# Fitting a nanobody to a Rap1a domain protein

An isoleucine sits on a helix of our target, flanked by other greasy side chains and a couple of acidic ones. The target is a Rap1a immunity protein domain-containing protein from Bradyrhizobium sediminis, and the binder is a nanobody. All the structures and outcomes here come from computation, and none from the bench.

Target sequence: MAKPLRLVLAAMISITFSGSVVRAEKVSEVLARTPKKTADFVAYCTDHFGDCRTIIISVDIEHLAESKPHVCTIRSKNNDVATKSIVGWLAQHKEIHGKPTRAGIGAAIKALWPC

Starting nanobody: QVQLVESGGGLVQAGGSLRLSCAASGLTFSDYDMGWFRQAPGKEREFVAAIFDIDFTYYADSVKGRFTISRDNSKNTQYLQMNSLKPEDTAVYYCAAARLYSSLLRGNPDYWGQGTQVTVSS

Numbering runs sequentially along each chain, with no antibody scheme applied. The isoleucine is the target's Ile61, and in the starting model the nanobody meets it with Phe52, Phe56 and Tyr58 from its CDR2 loop and Tyr101 and Leu105 from CDR3. A script picks the swaps, always in the nanobody, and each candidate is built on and compared with the best design so far.

1. The first candidate combines Asp53Tyr, Leu100Val and Arg106Gly, and predicted binding is reduced. In the starting design, Asp53 hydrogen-bonds to the target's Asn79, Leu100 brushes its Lys77, and Arg106 hydrogen-bonds to the backbone of its Val71. Glycine has no side chain to make that last bond, but the candidate cannot be placed reliably, so the cause stays open.

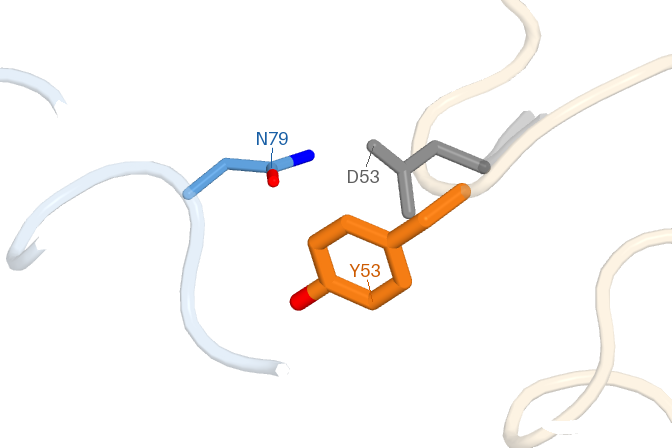
Asp53Tyr near the target's Asn79, with the candidate laid onto the earlier pose, the old side chain in gray, the new one in orange and the target in blue. These views use one predicted model apiece and draw its polar contacts as dashes; only those that persist from model to model count as bonds in the text.

2. With Asp55Gly and Leu105Ser, predicted binding is again reduced. Asp55 forms a salt bridge with the target's Arg23, while Leu105 lies against its Ile61 and Leu64. The swaps remove both a charge pair and a hydrophobic contact, and either loss could explain why no dependable pose emerges.

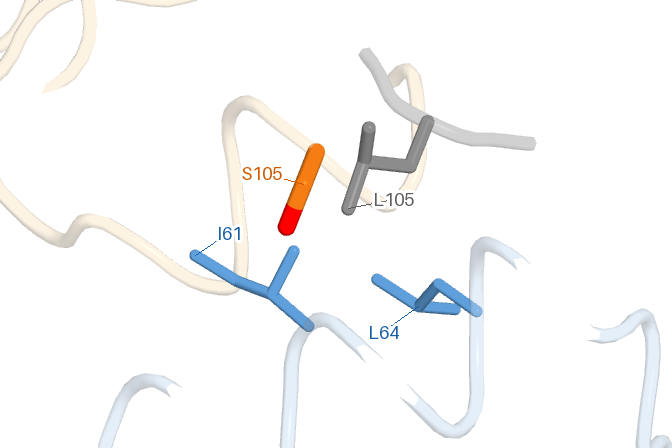
Leu105Ser beside the target's Ile61 and Leu64.

3. Phe52Asn, Phe56Arg and Arg99Lys together reduce predicted binding. Both phenylalanines rest on the target's Ile61, and Phe56 also covers Val27, Ile57 and Ser58. The pose is now uncertain, plausibly because polar side chains suit this oily surface poorly. Lysine at 99, meanwhile, keeps the positive charge that Arg99 holds close to the target's Lys77.

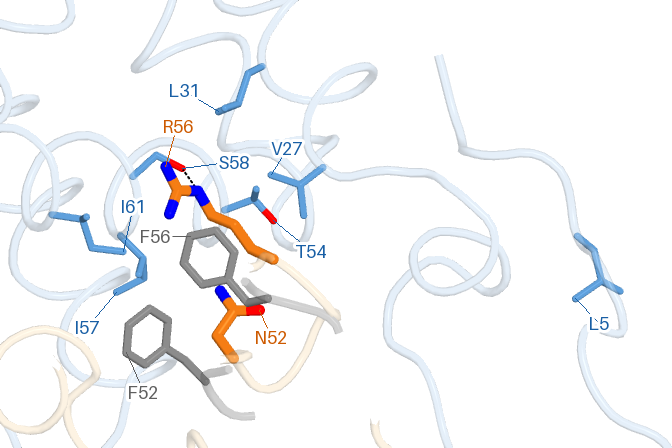
Phe56Arg and Phe52Asn with target residues including Val27, Ile57, Ser58 and Ile61.

4. Next come Asp55Ser, Tyr101Ser and Ser102Lys, which lower predicted binding. Tyr101 spreads across the target's Ile57, Asp60, Ile61 and Leu64 and hydrogen-bonds to Asp60, a reach serine cannot match. The candidate also gives up the charge that pairs with Arg23 and puts a long lysine where Ser102 meets the target's Leu64 and Thr73. Without a trustworthy pose, these effects cannot be separated.

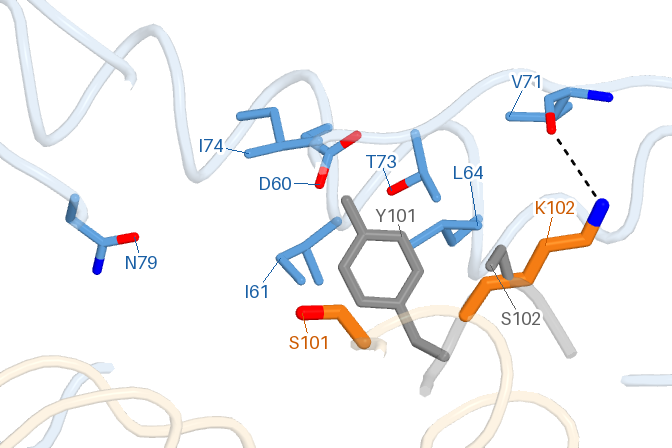
Tyr101Ser and Ser102Lys with target residues including Asp60, Ile61, Leu64 and Thr73.

5. Asp55Asn, Thr57Ile and Arg106Phe leave predicted binding reduced. Asparagine lacks the charge for a salt bridge to the target's Arg23, and a phenylalanine ring cannot replace arginine's hydrogen bond to Val71. The nanobody's Thr57 has no stable contact to lose in the starting design. Where the new side chains would sit is unclear.

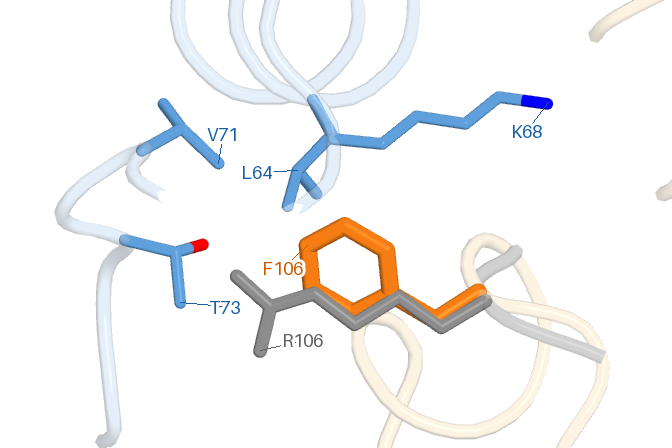
Arg106Phe near the target's Leu64, Lys68, Val71 and Thr73, with the candidate laid onto the earlier pose.

6. Pairing Phe52His with Leu100Val reduces predicted binding, and the starting design remains the best so far. Histidine keeps a ring at 52 but is a more polar partner for the target's Ile61. Since Leu100 only grazes the target's Lys77, the histidine is the likelier cause, though the model offers no firm pose to check.

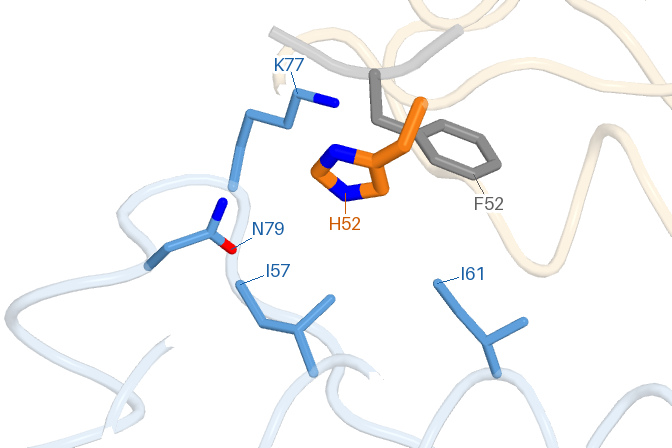
Phe52His with the target's Ile57, Ile61, Lys77 and Asn79.

7. This candidate carries Phe56Leu and Ala98Ser, and predicted binding is greatly improved. Where Phe56 presses on the target's Val27, Ile57, Ser58 and Ile61, leucine touches them lightly, along with Glu25, Val30 and Thr54. The nanobody shifts and Asp53 loses its bond to Asn79, while the backbone of Asp55 now hydrogen-bonds to that of the target's Glu25. Position 98 makes no lasting contact either way. The smaller leucine may let CDR2 settle against the target's loop, though the swaps are not tested apart. Both are carried forward.

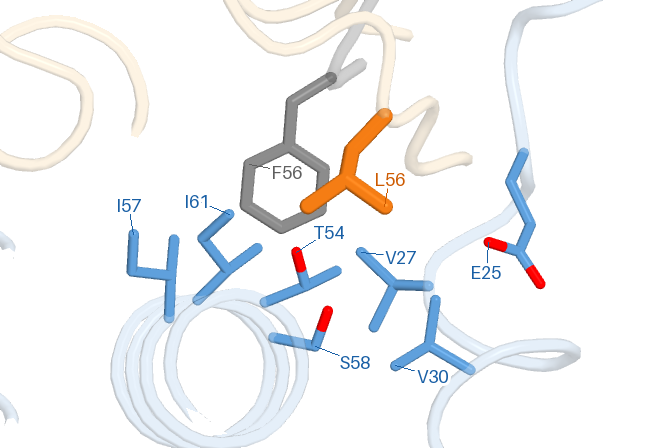
Phe56Leu among the target's Glu25, Val27, Val30, Thr54, Ile57, Ser58 and Ile61.

8. On its own, Tyr101Asp sharply reduces predicted binding. Tyrosine's packing along the target helix and its hydrogen bond to Asp60 both vanish, and the aspartate merely skims the target's Thr73 in a different pose. A short acid probably fails twice here: it cannot cover the hydrophobic surface, and in the old pose it would face the like charge of Asp60.

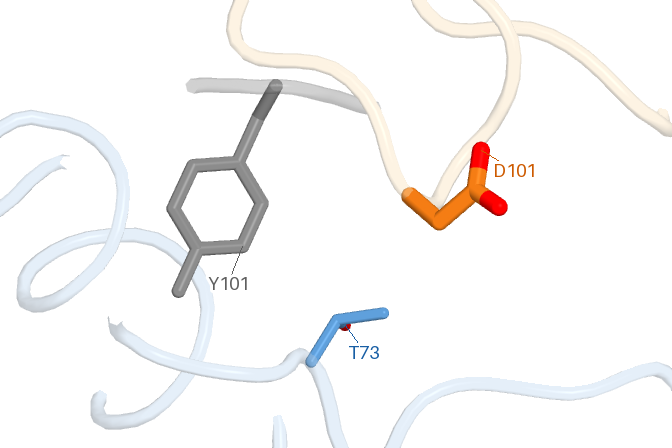
Tyr101Asp and the target's Thr73, with the earlier nanobody laid onto the new pose.

9. Predicted binding is improved by Asp55Gly, Leu100Asp and Ser103Gly, and this becomes the best design so far. Gly55 keeps the hydrogen bond to the target's Glu25, since it runs from backbone to backbone and needs no side chain. Positions 100 and 103 have no persistent contact before or after. Glycine's flexibility might ease the loops into place, but the contacts do not explain the gain or single out a swap.

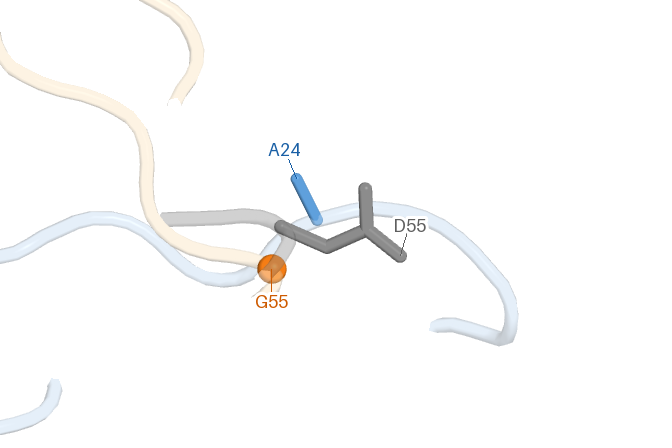
Asp55Gly beside the target's Ala24.

10. Asp53Lys, a charge reversal in CDR2, improves predicted binding and is kept. Asp53 has already lost its partner, the target's Asn79, and the lysine finds no regular partner either. A longer-range electrostatic effect or a change in loop shape is possible, but no direct contact accounts for the result.

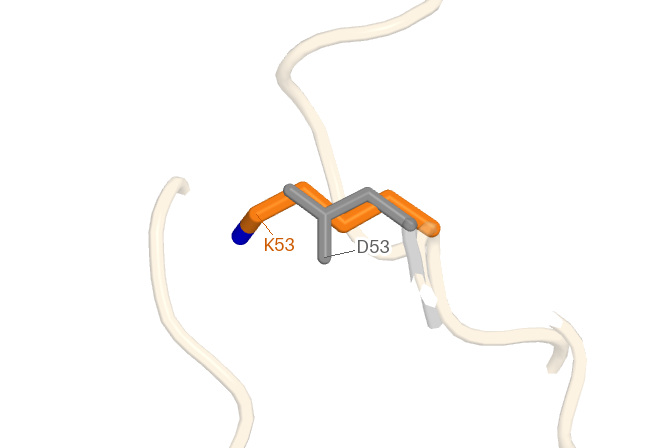
Asp53Lys, with no target residue near enough to be drawn.

11. Tyr59Ser, Tyr101Phe and Ser102Ile cut predicted binding steeply. Ser59 loses tyrosine's contact with the target's Lys26. Phe101 still lies on Asp60, Ile61 and Leu64, but it leaves Ile57 and has no hydroxyl to bond with Asp60. Ile102 sits more firmly on Leu64 than serine does. As the pose shifts, the nanobody's Gly55 and Thr57 lose their backbone bonds to the target's Glu25, and new packing elsewhere apparently does not compensate.

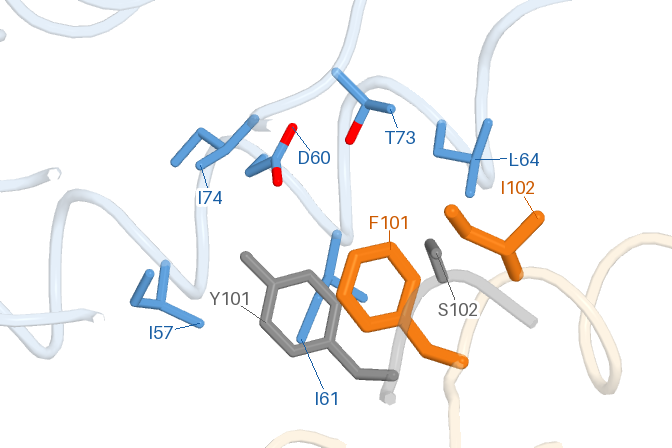
Tyr101Phe and Ser102Ile with target residues including Ile57, Asp60, Ile61 and Leu64.

12. The swaps Tyr59Lys, Leu105Val and Arg106Glu bring a large reduction in predicted binding. The nanobody docks differently, with Lys59 away from the target's Lys26, perhaps because like charges repel. The shorter Val105 meets Leu64 and Ala65 but no longer Ile61. Glutamate cannot donate arginine's hydrogen bond to the backbone of Val71 and only brushes Leu64. Any of these changes could contribute.

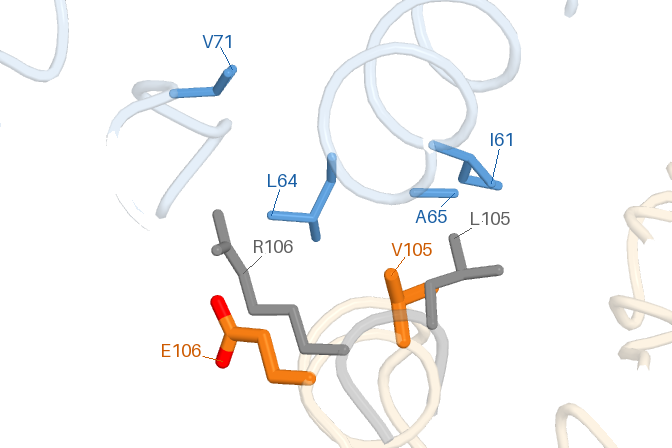
Leu105Val and Arg106Glu with the target's Ile61, Leu64, Ala65 and Val71.

13. Gly55Asp and Leu56Phe restore two starting residues, and predicted binding is strongly reduced. Leu56 nestles against the target's Glu25, Val27 and Thr54, whereas the ring lies against Val27, Leu31, Ile61 and Glu62. The pose shifts, Asp55 just grazes Val27, and the backbone bonds from positions 55 and 57 are lost. Aspartate allows the Glu25 bond in candidate 7, so suspicion falls more on phenylalanine.

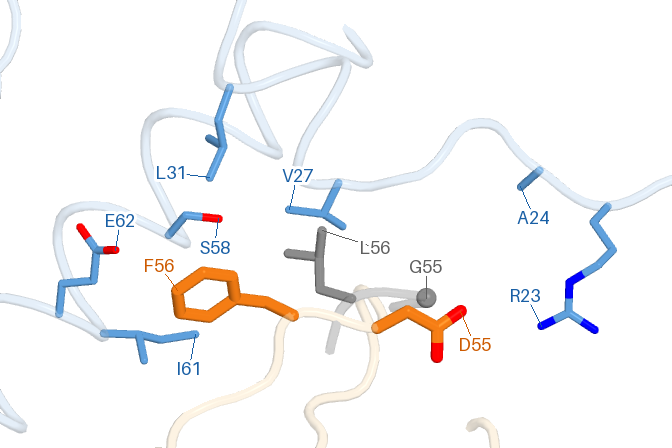
Leu56Phe and Gly55Asp with target residues including Arg23, Val27, Leu31, Ile61 and Glu62.

14. When Leu56Phe comes with Thr57Trp, predicted binding is also much reduced. Phe56 lands on the target's Val27, Ser58 and Ile61, away from Glu25 and Thr54. Trp57 makes no stable contact, where the backbone of Thr57 bonds to Glu25 and Val27. In the shifted pose, the nanobody's Gly55 lets go of Glu25 too, and its Tyr58 leaves Val27 and Ile61. The added bulk seems to keep CDR2 from lying along the target's loop.

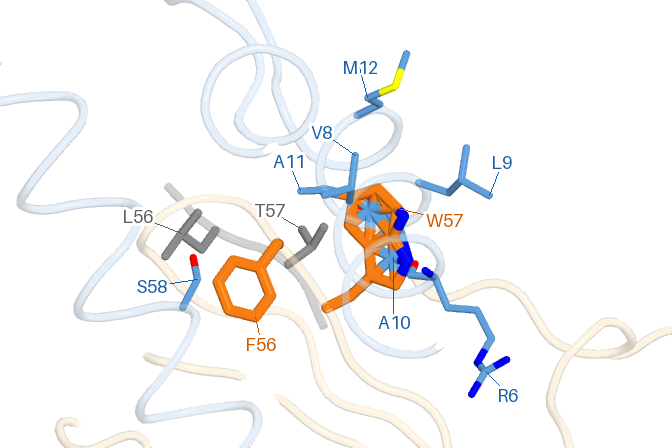
Leu56Phe and Thr57Trp with the target's Ser58, Arg6 and Val8 through Met12.

15. Shrinking two side chains with Tyr58Val and Leu105Gly greatly reduces predicted binding. Tyr58 spans the target's Val27, Ile61 and Ala65, but valine reaches only Ala65. Gly105 keeps a faint touch on Leu64 and none on Ile61. The pose shifts and Gly55 loses its bond to Glu25, suggesting that coverage of the helix helps hold the neighboring loop contacts in place.

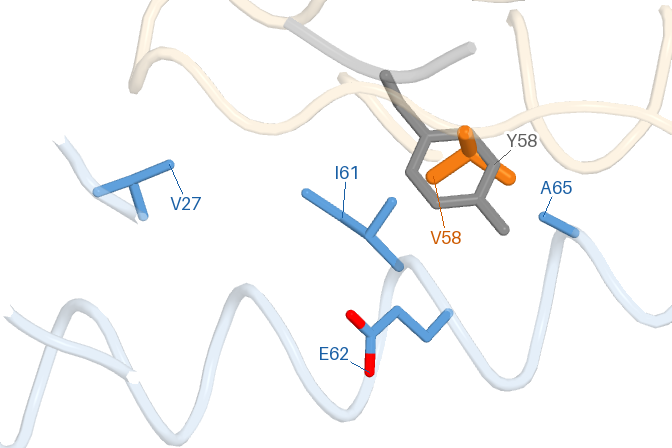
Tyr58Val with the target's Val27, Ile61, Glu62 and Ala65.

16. The single swap Thr57Pro reduces predicted binding. Thr57 pairs its backbone with the target's Glu25 and Val27, while Pro57 holds no steady contact. Proline lacks a backbone NH to donate and restricts the chain's shape, which likely disrupts the pairing. The nanobody shifts and loses the bond from Gly55 as well, although Leu56 picks up the target's Ile61.

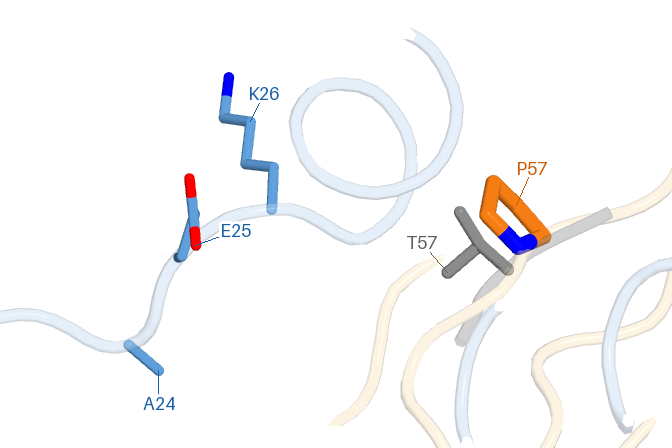
Thr57Pro beside the target's Ala24, Glu25 and Lys26.

17. With Leu56Lys alone, predicted binding is reduced. Lysine leaves the target's Glu25 and Thr54, lies along Val27, Ser58 and Ile61, and gains a salt bridge to Glu62. But the pose shifts, and the backbone bonds of Gly55 and Thr57 disappear. The new charge pair appears to be worth less than the pairing it displaces.

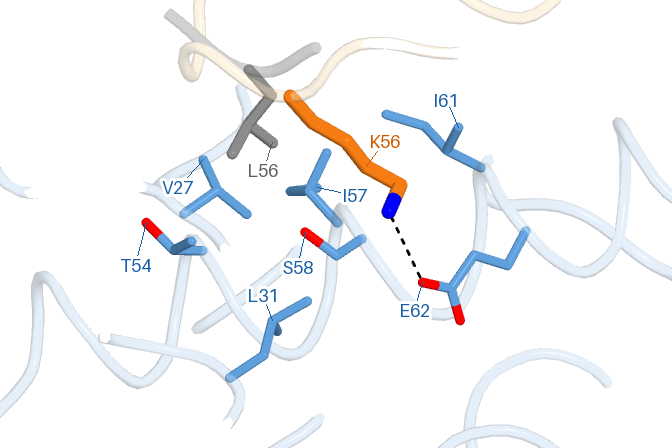
Leu56Lys with target residues including Val27, Ser58, Ile61 and Glu62.

18. Predicted binding is heavily reduced by Phe52Val, Tyr101Arg and Arg106Ser. These replace a ring on the target's Ile61, the tyrosine spanning its helix, and the hydrogen-bond donor to its Val71. Arginine at 101 could in principle pair with Asp60, but no credible pose forms, and the loss cannot be assigned to one swap.

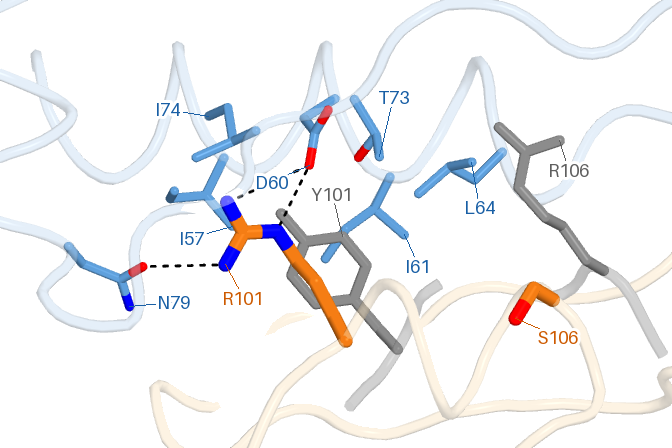
Tyr101Arg and Arg106Ser with target residues including Asp60, Ile61, Leu64 and Thr73.

19. Phe52Val by itself produces a large drop in predicted binding. Valine still contacts the target's Ile61, yet the nanobody shifts, and Gly55, Leu56 and Thr57 lose their hold on the target's Glu25. The phenylalanine ring may therefore act as a prop that positions CDR2, beyond simply touching the helix.

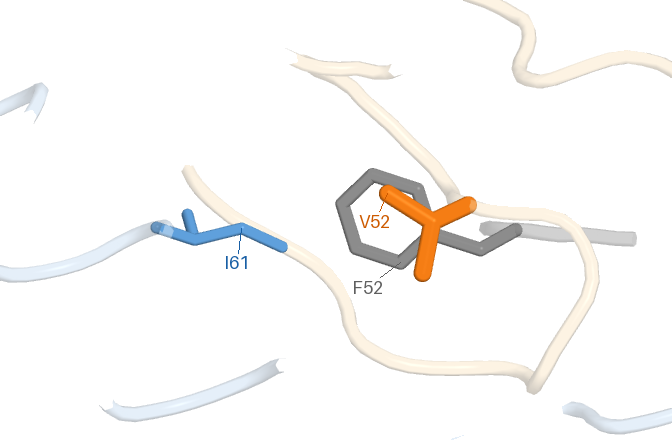
Phe52Val beside the target's Ile61.

The best design overall is candidate 10, which carries Asp53Lys, Asp55Gly, Phe56Leu, Ala98Ser, Leu100Asp and Ser103Gly. Its predicted binding is greatly improved over the start, and its interface is modelled with confidence.

Final nanobody: QVQLVESGGGLVQAGGSLRLSCAASGLTFSDYDMGWFRQAPGKEREFVAAIFKIGLTYYADSVKGRFTISRDNSKNTQYLQMNSLKPEDTAVYYCAASRDYSGLLRGNPDYWGQGTQVTVSS

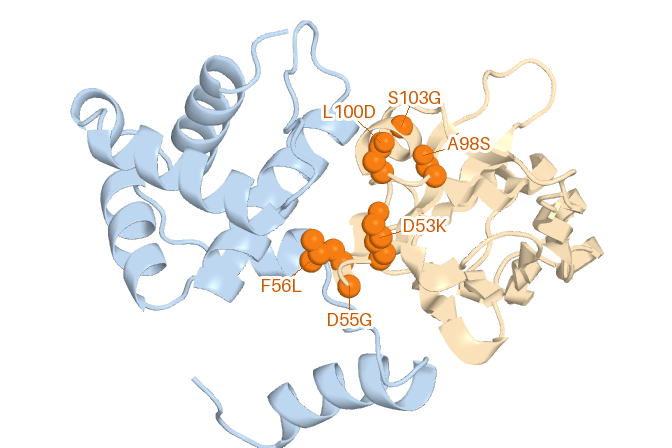
The whole final complex, with the target in pale blue, the nanobody in pale orange and the side chains that differ from the start as orange spheres.

So what does this target want? The predictions favor broad hydrophobic coverage of its helix around Ile57, Ile61 and Leu64. The nanobody supplies this with an aromatic ring at 52, tyrosine at 58, leucine at 105 and tyrosine at 101, whose hydroxyl can also bond to the target's Asp60. Tyr59 rests on the target's Lys26 and Arg106 bonds to the backbone of its Val71. Single swaps support Phe52 and Tyr101, while the case for the others rests on combined swaps.

The predictions also favor backbone pairing of the nanobody's Gly55 and Thr57 with the target's Glu25 and Val27. That goes with a medium-sized aliphatic leucine at 56 and a residue with a free backbone NH at 57. Away from direct contact, lysine is preferred to aspartate at 53, for reasons that remain unclear.

The things to avoid are small or charged replacements for the side chains covering the helix, phenylalanine or lysine at 56, and proline at 57. In these models, an extra salt bridge or patch of packing does not make up for pulling CDR2 off the target's backbone.